# Interface mutations in a minibinder against 4'-phosphopantetheinyl transferase

A glutamate flanked by phenylalanines along one helix marked this site on 4'-phosphopantetheinyl transferase, placing a charge in the midst of aromatic rings. The binder was a helical miniprotein of 75 residues. All structures and effects reported here were computed by structure prediction, and none was measured.

Target sequence: MIEEILPVDVMSAEAFDDDADIRLFAEERAAVADAVPRRRREFATVRRCARTALGELGIPPVPLPPGRQRAPRWPAGVVGSMTHCAGYRAAAVARASRLHSVGIDAEESAPLPGDLLDLIALPAERDLVERLGARSDAVPWDRLLFSCKEAVFKVWFPLTQRMLGFDGARIDIDSGGFFSARFLVPPPQAAGNPVPRLTGRWMHRDGFILTAIALPLSVAETPVRATHTRAPSCALSGTEIR

Starting binder sequence: MTFKEIKKEIFDTFMLAVSNDIPFEELVEKIEEIVKDNPEILERFQEKAKGVSDKLNLAIEAVKAVNEVEEKERQ

Predicted structure:
Amino acid sequence: MIEEILPVDVMSAEAFDDDADIRLFAEERAAVADAVPRRRREFATVRRCARTALGELGIPPVPLPPGRQRAPRWPAGVVGSMTHCAGYRAAAVARASRLHSVGIDAEESAPLPGDLLDLIALPAERDLVERLGARSDAVPWDRLLFSCKEAVFKVWFPLTQRMLGFDGARIDIDSGGFFSARFLVPPPQAAGNPVPRLTGRWMHRDGFILTAIALPLSVAETPVRATHTRAPSCALSGTEIR
Amino acid sequence: MTFKEIKKEIFDTFMLAVSNDIPFEELVEKIEEIVKDNPEILERFQEKAKGVSDKLNLAIEAVKAVNEVEEKERQ
Repeated sequence: MIEEILPVDVMSAEAFDDDADIRLFAEERAAVADAVPRRRREFATVRRCARTALGELGIPPVPLPPGRQRAPRWPAGVVGSMTHCAGYRAAAVARASRLHSVGIDAEESAPLPGDLLDLIALPAERDLVERLGARSDAVPWDRLLFSCKEAVFKVWFPLTQRMLGFDGARIDIDSGGFFSARFLVPPPQAAGNPVPRLTGRWMHRDGFILTAIALPLSVAETPVRATHTRAPSCALSGTEIR
Repeated sequence: MTFKEIKKEIFDTFMLAVSNDIPFEELVEKIEEIVKDNPEILERFQEKAKGVSDKLNLAIEAVKAVNEVEEKERQ
């Protein structure tokens, strides 16, 4: 499911249930020693997804303990993201030689609780959710907006190690499975270049909302391909130079 | 801190907690640290946090606690 919204350079794995017998490394067990059984199973399943995806990069099983502010610690030369919600776990990983960062998020297909939209949405984003809802009520657009902001944070935090609020980026959502984010705070740096804008993909399927952002190395750092169907607008060389 | 700044810090902390999968009990402690210098907000938050076990609802209740004190002081 999630692989459909990720570039080919990103390896992923997902699970829809928890196995009771997932083995954790000692460092990982320490991180969940005081957790209730449900929390421990979620943690273990996500780590197994991550190790499966790392295996696709040719990396043998390694500990993935929480680091600063509970962000996962990835092996040297790897960028990655983890997510879970009720009934879903996933991880995505890539070589740092291919991507600067990757962010994924999974949500239940349900409206946000209470007044949460009013608290997290910028005025333009509230208008966006209203317009999308007027065209279709098949997608909980408020939940999708929240998921987009979570995916942005997961790209942001490994690059900056700093807080980002819901008001730190403006989201725009296309009904065709794309979204963009523009930072309203000083943007993250990647290889010494500011990244003022991110683009991503979203999916609504089987009771889940999935969002993904992959921040590739610049077009000048990778071979030019023929025009293709992916989210990045690497169409013609002239657009990168502007 | 102003009431607006307290609410912003609560939501920034909530975003971190959801994104990095910080445990619910740790999120409670982080919110308590944010509001500890305002005893009325802290007391209202602790009362509202009883019986809440979901991070999204905890963030809503924390903001309600701030709003109630802000409204009281405006009168």

## 1. Asn20His

Binder Asn20, at the end of helix 1, hydrogen-bonded to the backbone of target Gln69 and lay against Arg70 and Ala71. With Asn20His, predicted affinity stayed about where it was, and the starting design was retained. Histidine preserved these contacts and reached target Phe157, apparently doing much the same job as the amide.

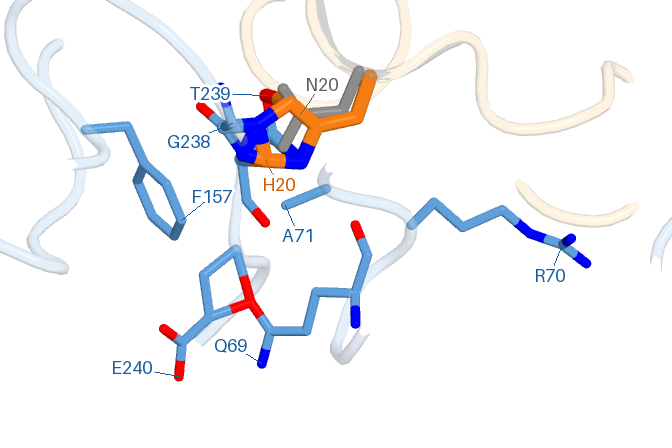
Asn20His near target Gln69, Arg70, Ala71 and Phe157, with the old side chain in gray, the new one in orange and target residues in blue. Each close-up shows one of several predicted models, with close polar atoms joined by dashes; the description keeps to bonds found in a majority of the models.

## 2. Ile22Tyr

Ile22, in the binder loop after helix 1, rested on target Arg70. There was reason to expect much stronger binding with Ile22Tyr, which was carried forward. Tyrosine kept the Arg70 contact, packed against target Gln69 and hydrogen-bonded to its backbone, while binder Pro23 met target Arg39. A ring bearing a hydroxyl probably suited this polar patch by offering both packing surface and a hydrogen bond.

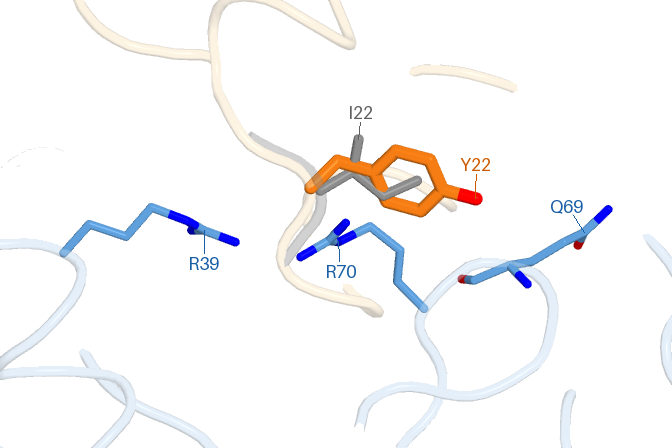
Ile22Tyr with target Arg39, Gln69 and Arg70.

## 3. Thr13Ser

Thr13, in binder helix 1, only grazed target Met163. Relative to the best design so far, Thr13Ser was predicted to bind worse and was discarded. Serine made no lasting target contact, packing around Met163 rearranged, and binder Val63 lost touch with target Leu119. The effect may have been indirect, as the contacts gave no clear explanation.

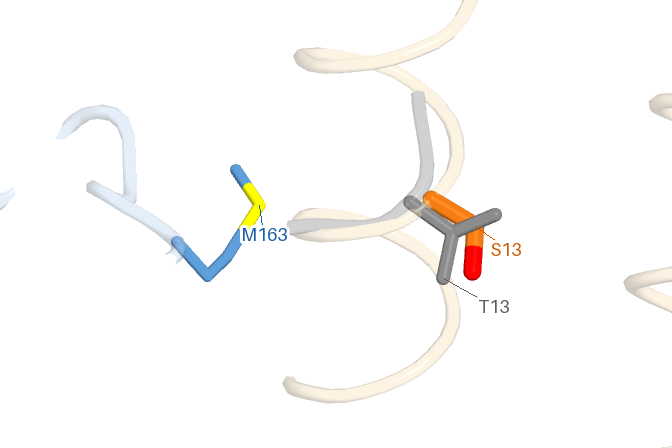
Thr13Ser with target Met163.

## 4. Phe11Tyr + Leu16Pro + Lys64Arg

In binder helix 1, Phe11 touched target Leu119 and Phe166, and Leu16 touched target Gln69, Phe153 and Met163. Lys64, in helix 4, had no consistent target partner. The computed verdict on the three mutations was strongly detrimental, and none was kept.

Tyr11 lost target Phe166, Pro16 lost Gln69, and Arg64 merely brushed Asp115. Binder Tyr22 also gave up its bond to the Gln69 backbone. Proline lacks the amide hydrogen needed within a helix, making it the likeliest cause, although it was not tested alone.

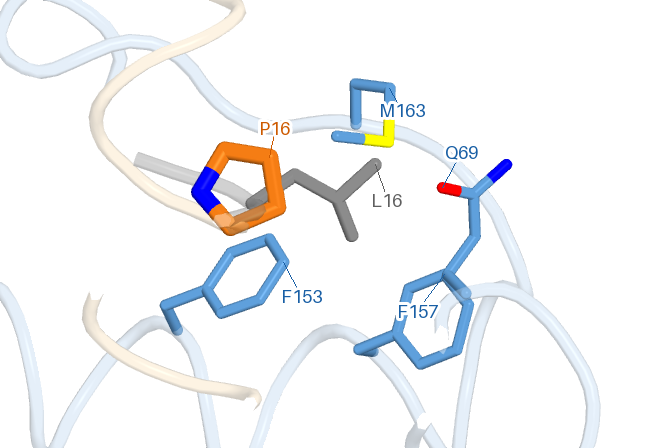
Leu16Pro with target Gln69, Phe153, Phe157 and Met163.

## 5. Thr13Ile + Ser19Leu + Pro23Ala

Binder Ser19, in helix 1, formed backbone and side-chain hydrogen bonds to target Glu150 and touched Phe153 and Lys154. Thr13 skimmed target Met163, and loop residue Pro23 leaned on target Arg39 and Arg70. Together, the mutations yielded a much looser binder in the prediction and were dropped.

Leu19 reached target Pro72 and Phe157 but lost both bonds to Glu150, and the binder shifted on the target. Neither Ile13 nor Ala23 held a contact. Crowding at position 19 was a plausible cause, though the other mutations may have contributed.

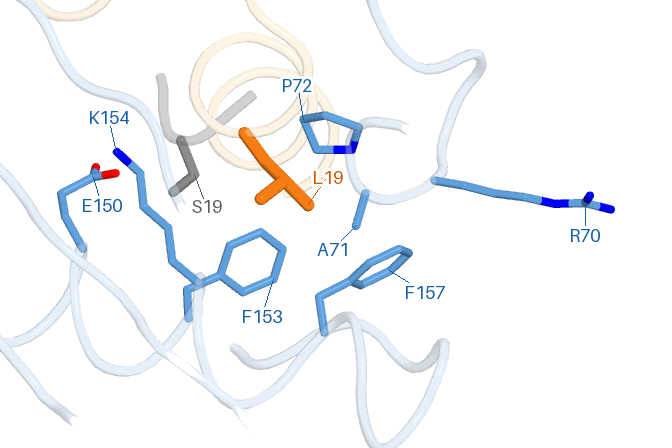
Ser19Leu with target Pro72, Glu150, Phe153, Lys154 and Phe157.

## 6. Asn20Gly + Asp21Asn + Ile60Lys

Binder Asn20 bonded to the backbone of target Gln69, while loop residue Asp21 formed a salt bridge with target Arg39 and hydrogen bonds with Arg39 and His84. Ile60, in helix 4, covered target Pro113 and Leu116. With all three replaced, predicted affinity fell sharply, and the variant was rejected.

The binder could not be placed reliably, so its new contacts were unknown. Glycine may have loosened the helix, asparagine lacked the charge for a salt bridge, and lysine may have suited a nonpolar patch poorly. These effects could not be separated.

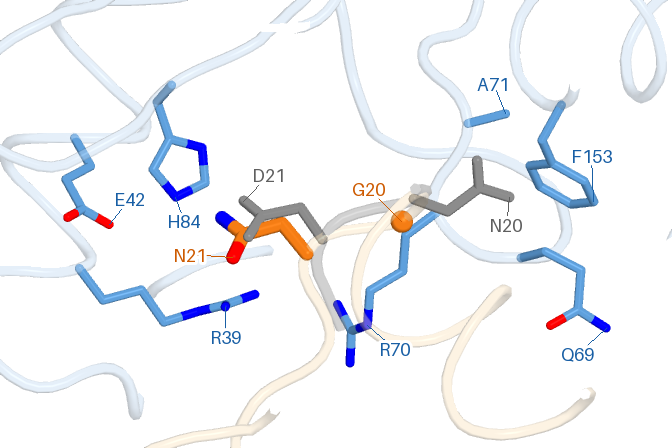
Asn20Gly + Asp21Asn with target Arg39, Gln69, Arg70, Ala71 and His84.

## 7. Met15Ile + Ser19Asn + Asn20Ile

Binder Met15 lay among target Lys149, Phe153 and Phe166, while Ser19 and Asn20 bonded to target Glu150 and Gln69, respectively. This variant was expected to bind far worse than the best design so far and was set aside. No dependable binding geometry emerged. Two β-branched residues and a larger side chain at position 19 may have kept helix 1 from seating.

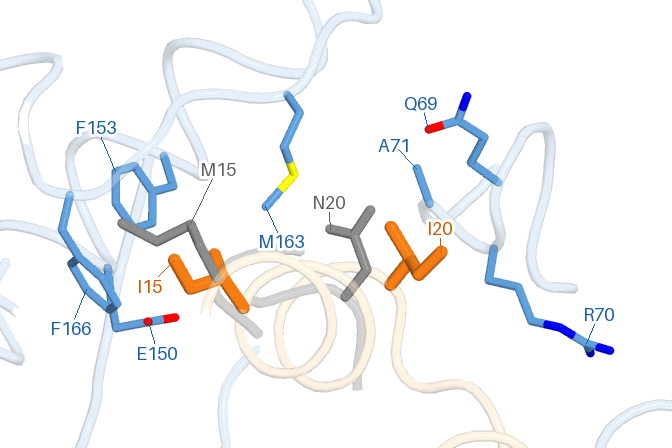
Met15Ile + Asn20Ile with target Gln69, Arg70, Glu150, Phe153 and Phe166.

## 8. Pro23Glu

Binder Pro23 sat against target Arg39 and Arg70. Pro23Glu was computed to be inconsequential and was not adopted. Glutamate formed salt bridges with both arginines, but the cost of shedding water and losing proline's rigidity may have offset them.

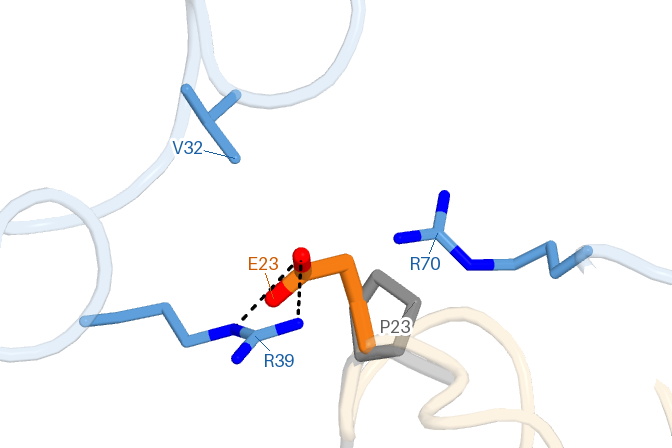
Pro23Glu with target Val32, Arg39 and Arg70.

## 9. Leu56Met

Leu56, in binder helix 4, contacted target Pro113 and Leu116. Leu56Met yielded a binder predicted to be tighter and joined Ile22Tyr in the best design so far. Methionine kept both partners and extended to target Leu112, Arg143 and Phe146, while binder Phe11 gained contact with Leu116. The longer, unbranched side chain probably filled this largely hydrophobic patch more completely.

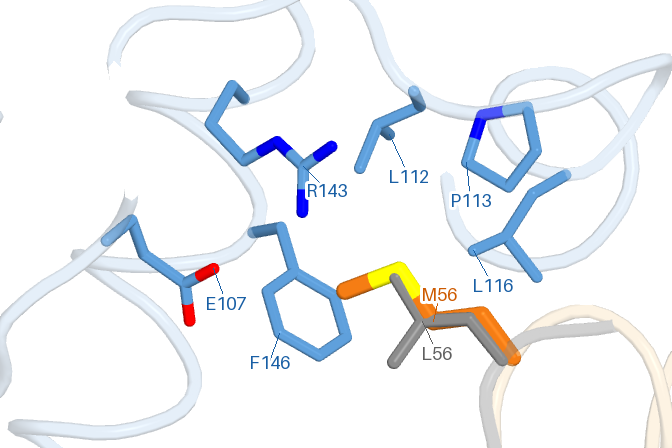
Leu56Met with target Leu112, Pro113, Leu116, Arg143 and Phe146.

## 10. Ser19Ile

Binder Ser19 still hydrogen-bonded to target Glu150 and touched Phe153. With Ser19Ile alone, modelled affinity dropped steeply, so serine stayed. Isoleucine added contacts with target Lys154 and Phe157 but lost both bonds to Glu150, and the salt bridge from binder Lys8 to target Asp167 disappeared. As with leucine, bulk here probably prevented a close approach to the glutamate.

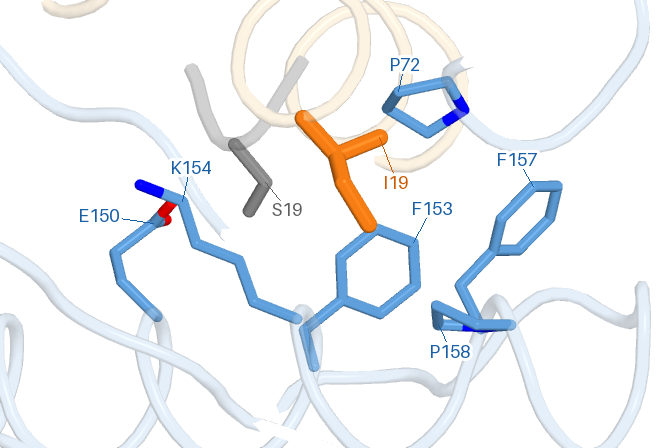
Ser19Ile with target Glu150, Phe153, Lys154 and Phe157.

## 11. Phe14Pro

Phe14, within binder helix 1, nestled against target Leu116, Phe146 and Phe166. The prediction gave reason to expect much weaker binding with Phe14Pro, which was not kept. The binder's position on the target became uncertain. Proline probably distorted the main binding helix, although this variant alone could not distinguish that from loss of the ring.

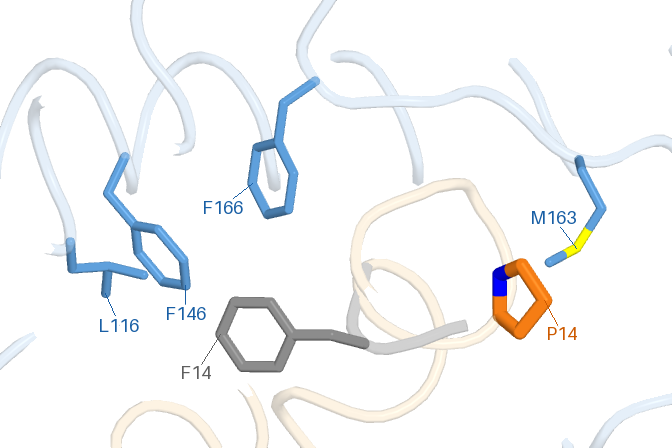
Phe14Pro laid onto the earlier design's pose, with target Leu116, Phe146, Met163 and Phe166.

## 12. Phe11Leu + Ser19Ala + Asn20Phe

Binder Phe11 touched target Leu116, Leu119, Ile120 and Phe166, while Ser19 and Asn20 held their hydrogen bonds to target Glu150 and Gln69. Relative to the best design so far, the variant was predicted to bind better, and all three mutations were carried forward.

Leu11 retained target Leu119 and Phe166. Ala19 kept the backbone bond to Glu150, suggesting that small size mattered more there than the hydroxyl. Phe20 lost the Gln69 bond but spread across target Arg70, Ala71, Pro72, Phe153 and Phe157. This aromatic packing was a plausible source of the gain, but no variant isolated it.

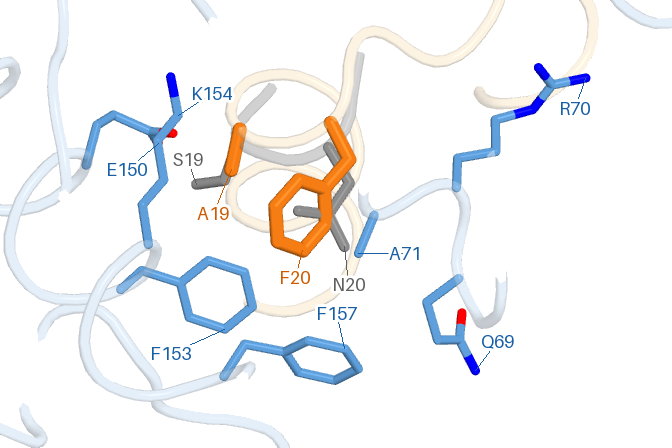
Ser19Ala + Asn20Phe with target Arg70, Ala71, Glu150, Phe153 and Phe157.

## 13. Phe14Thr + Met15Leu + Val18Asn

Along binder helix 1, Phe14 contacted target Leu116, Phe146 and Phe166; Met15 contacted Lys149, Glu150, Phe153, Met163 and Phe166; and Val18 contacted Phe146 and Glu150. The computed verdict was essentially neutral, and the design was left unchanged.

Thr14 made no stable contact, Leu15 lay against target Phe153, Met163, Gly165 and Phe166, and Asn18 kept Phe146. The ring at position 14 thus seemed dispensable in this combination, which pointed to backbone disruption as the trouble with Phe14Pro.

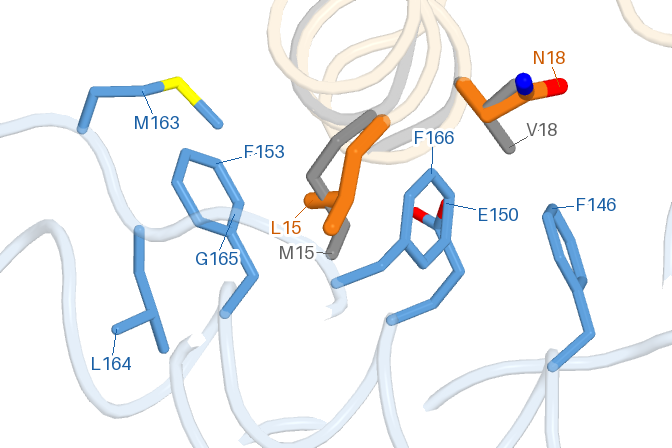
Met15Leu + Val18Asn with target Phe146, Glu150, Phe153, Met163 and Phe166.

## 14. Asn57Ile

Asn57, in binder helix 4, made only glancing contact with target Pro113. Asn57Ile yielded a binder of equivalent predicted affinity and was not retained. Isoleucine settled against Pro113, but this peripheral contact probably buried too little surface to matter.

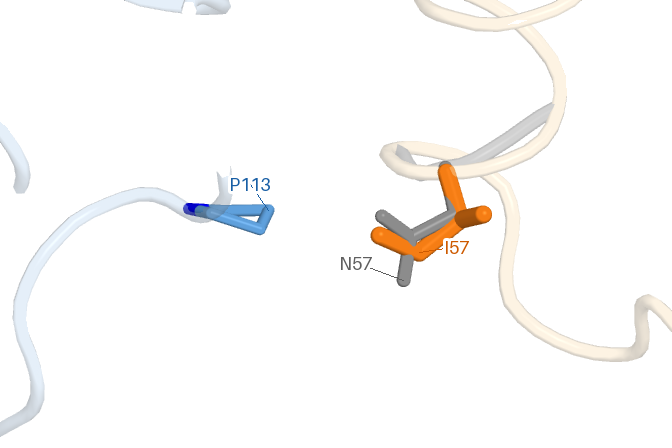
Asn57Ile with target Pro113.

## 15. Asp12Asn

Asp12, in binder helix 1, lay against target Met163. With Asp12Asn, expected affinity remained about the same, and aspartate was kept. Asparagine made the same contact, suggesting that the charge mattered little here.

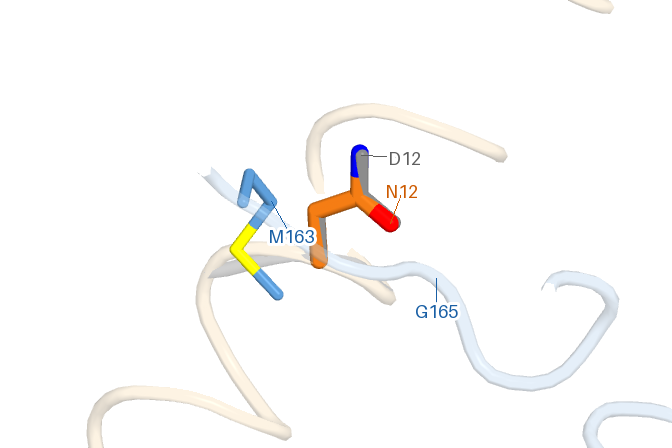
Asp12Asn with target Met163 and Gly165.

## 16. Phe14Ala + Met15Glu + Tyr22Ile

Binder Phe14 and Met15 covered the surface around target Phe146, Phe153 and Phe166, while Tyr22 hydrogen-bonded to target Gln69 and rested on Arg70. There was reason to expect weaker binding from this combination, and it was discarded.

Ala14 lost contact, and Ile22 touched only Arg70. Glu15 bonded to the backbone of target Gly165 but brought a negative charge close to Glu150. Binder Met56 also lost part of its packing. Undoing the favorable Ile22Tyr mutation probably contributed, perhaps along with charge repulsion.

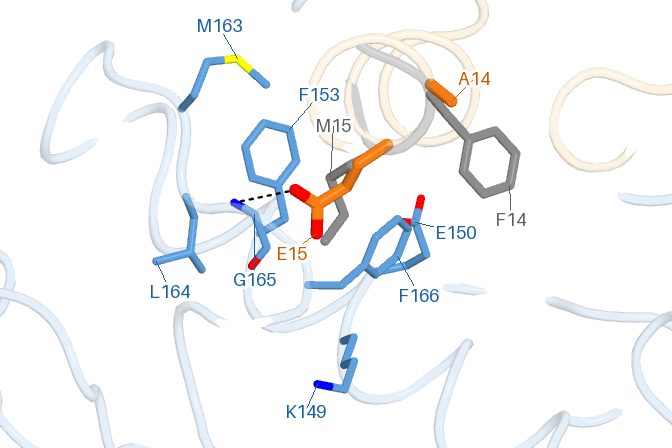
Phe14Ala + Met15Glu with target Glu150, Phe153, Gly165 and Phe166.

## The final design and the target's preferences

Variant 12 was the best overall, carrying Phe11Leu + Ser19Ala + Asn20Phe + Ile22Tyr + Leu56Met. It was predicted to bind far better than the starting design, with a confidently modelled interface.

Final binder sequence: MTFKEIKKEILDTFMLAVAFDYPFEELVEKIEEIVKDNPEILERFQEKAKGVSDKMNLAIEAVKAVNEVEEKERQ

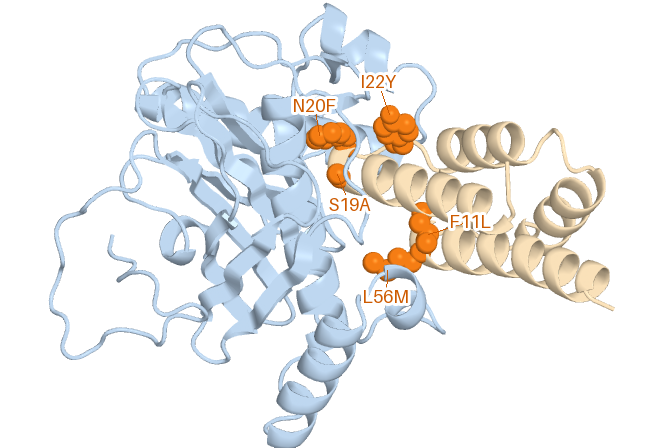
The final complex, with the target in pale blue, the binder in pale orange and side chains that differ from the start as orange spheres.

The predictions favored an unbroken helix 1 with nonpolar side chains at binder positions 11, 15 and 16, facing target Leu119, Phe153 and Phe166. Position 19 called for a small residue, alanine or serine, that preserved the backbone bond to target Glu150. Phenylalanine at position 20 fitted against target Phe153 and Phe157, though its benefit was seen only in combination.

The clearest single gains came from tyrosine at binder position 22, bonded to target Gln69, and methionine at 56, reaching toward target Leu112 and Phe146. The favored design also kept binder Asp21 against target Arg39 and His84, and binder Ile60 against target Pro113 and Leu116, although neither was varied alone.

The predictions disfavored proline within helix 1, bulk at position 19, serine at 13 and possibly an acidic residue at 15. New salt bridges from position 23, extra packing at 57 and removal of the charge at 12 brought no predicted advantage.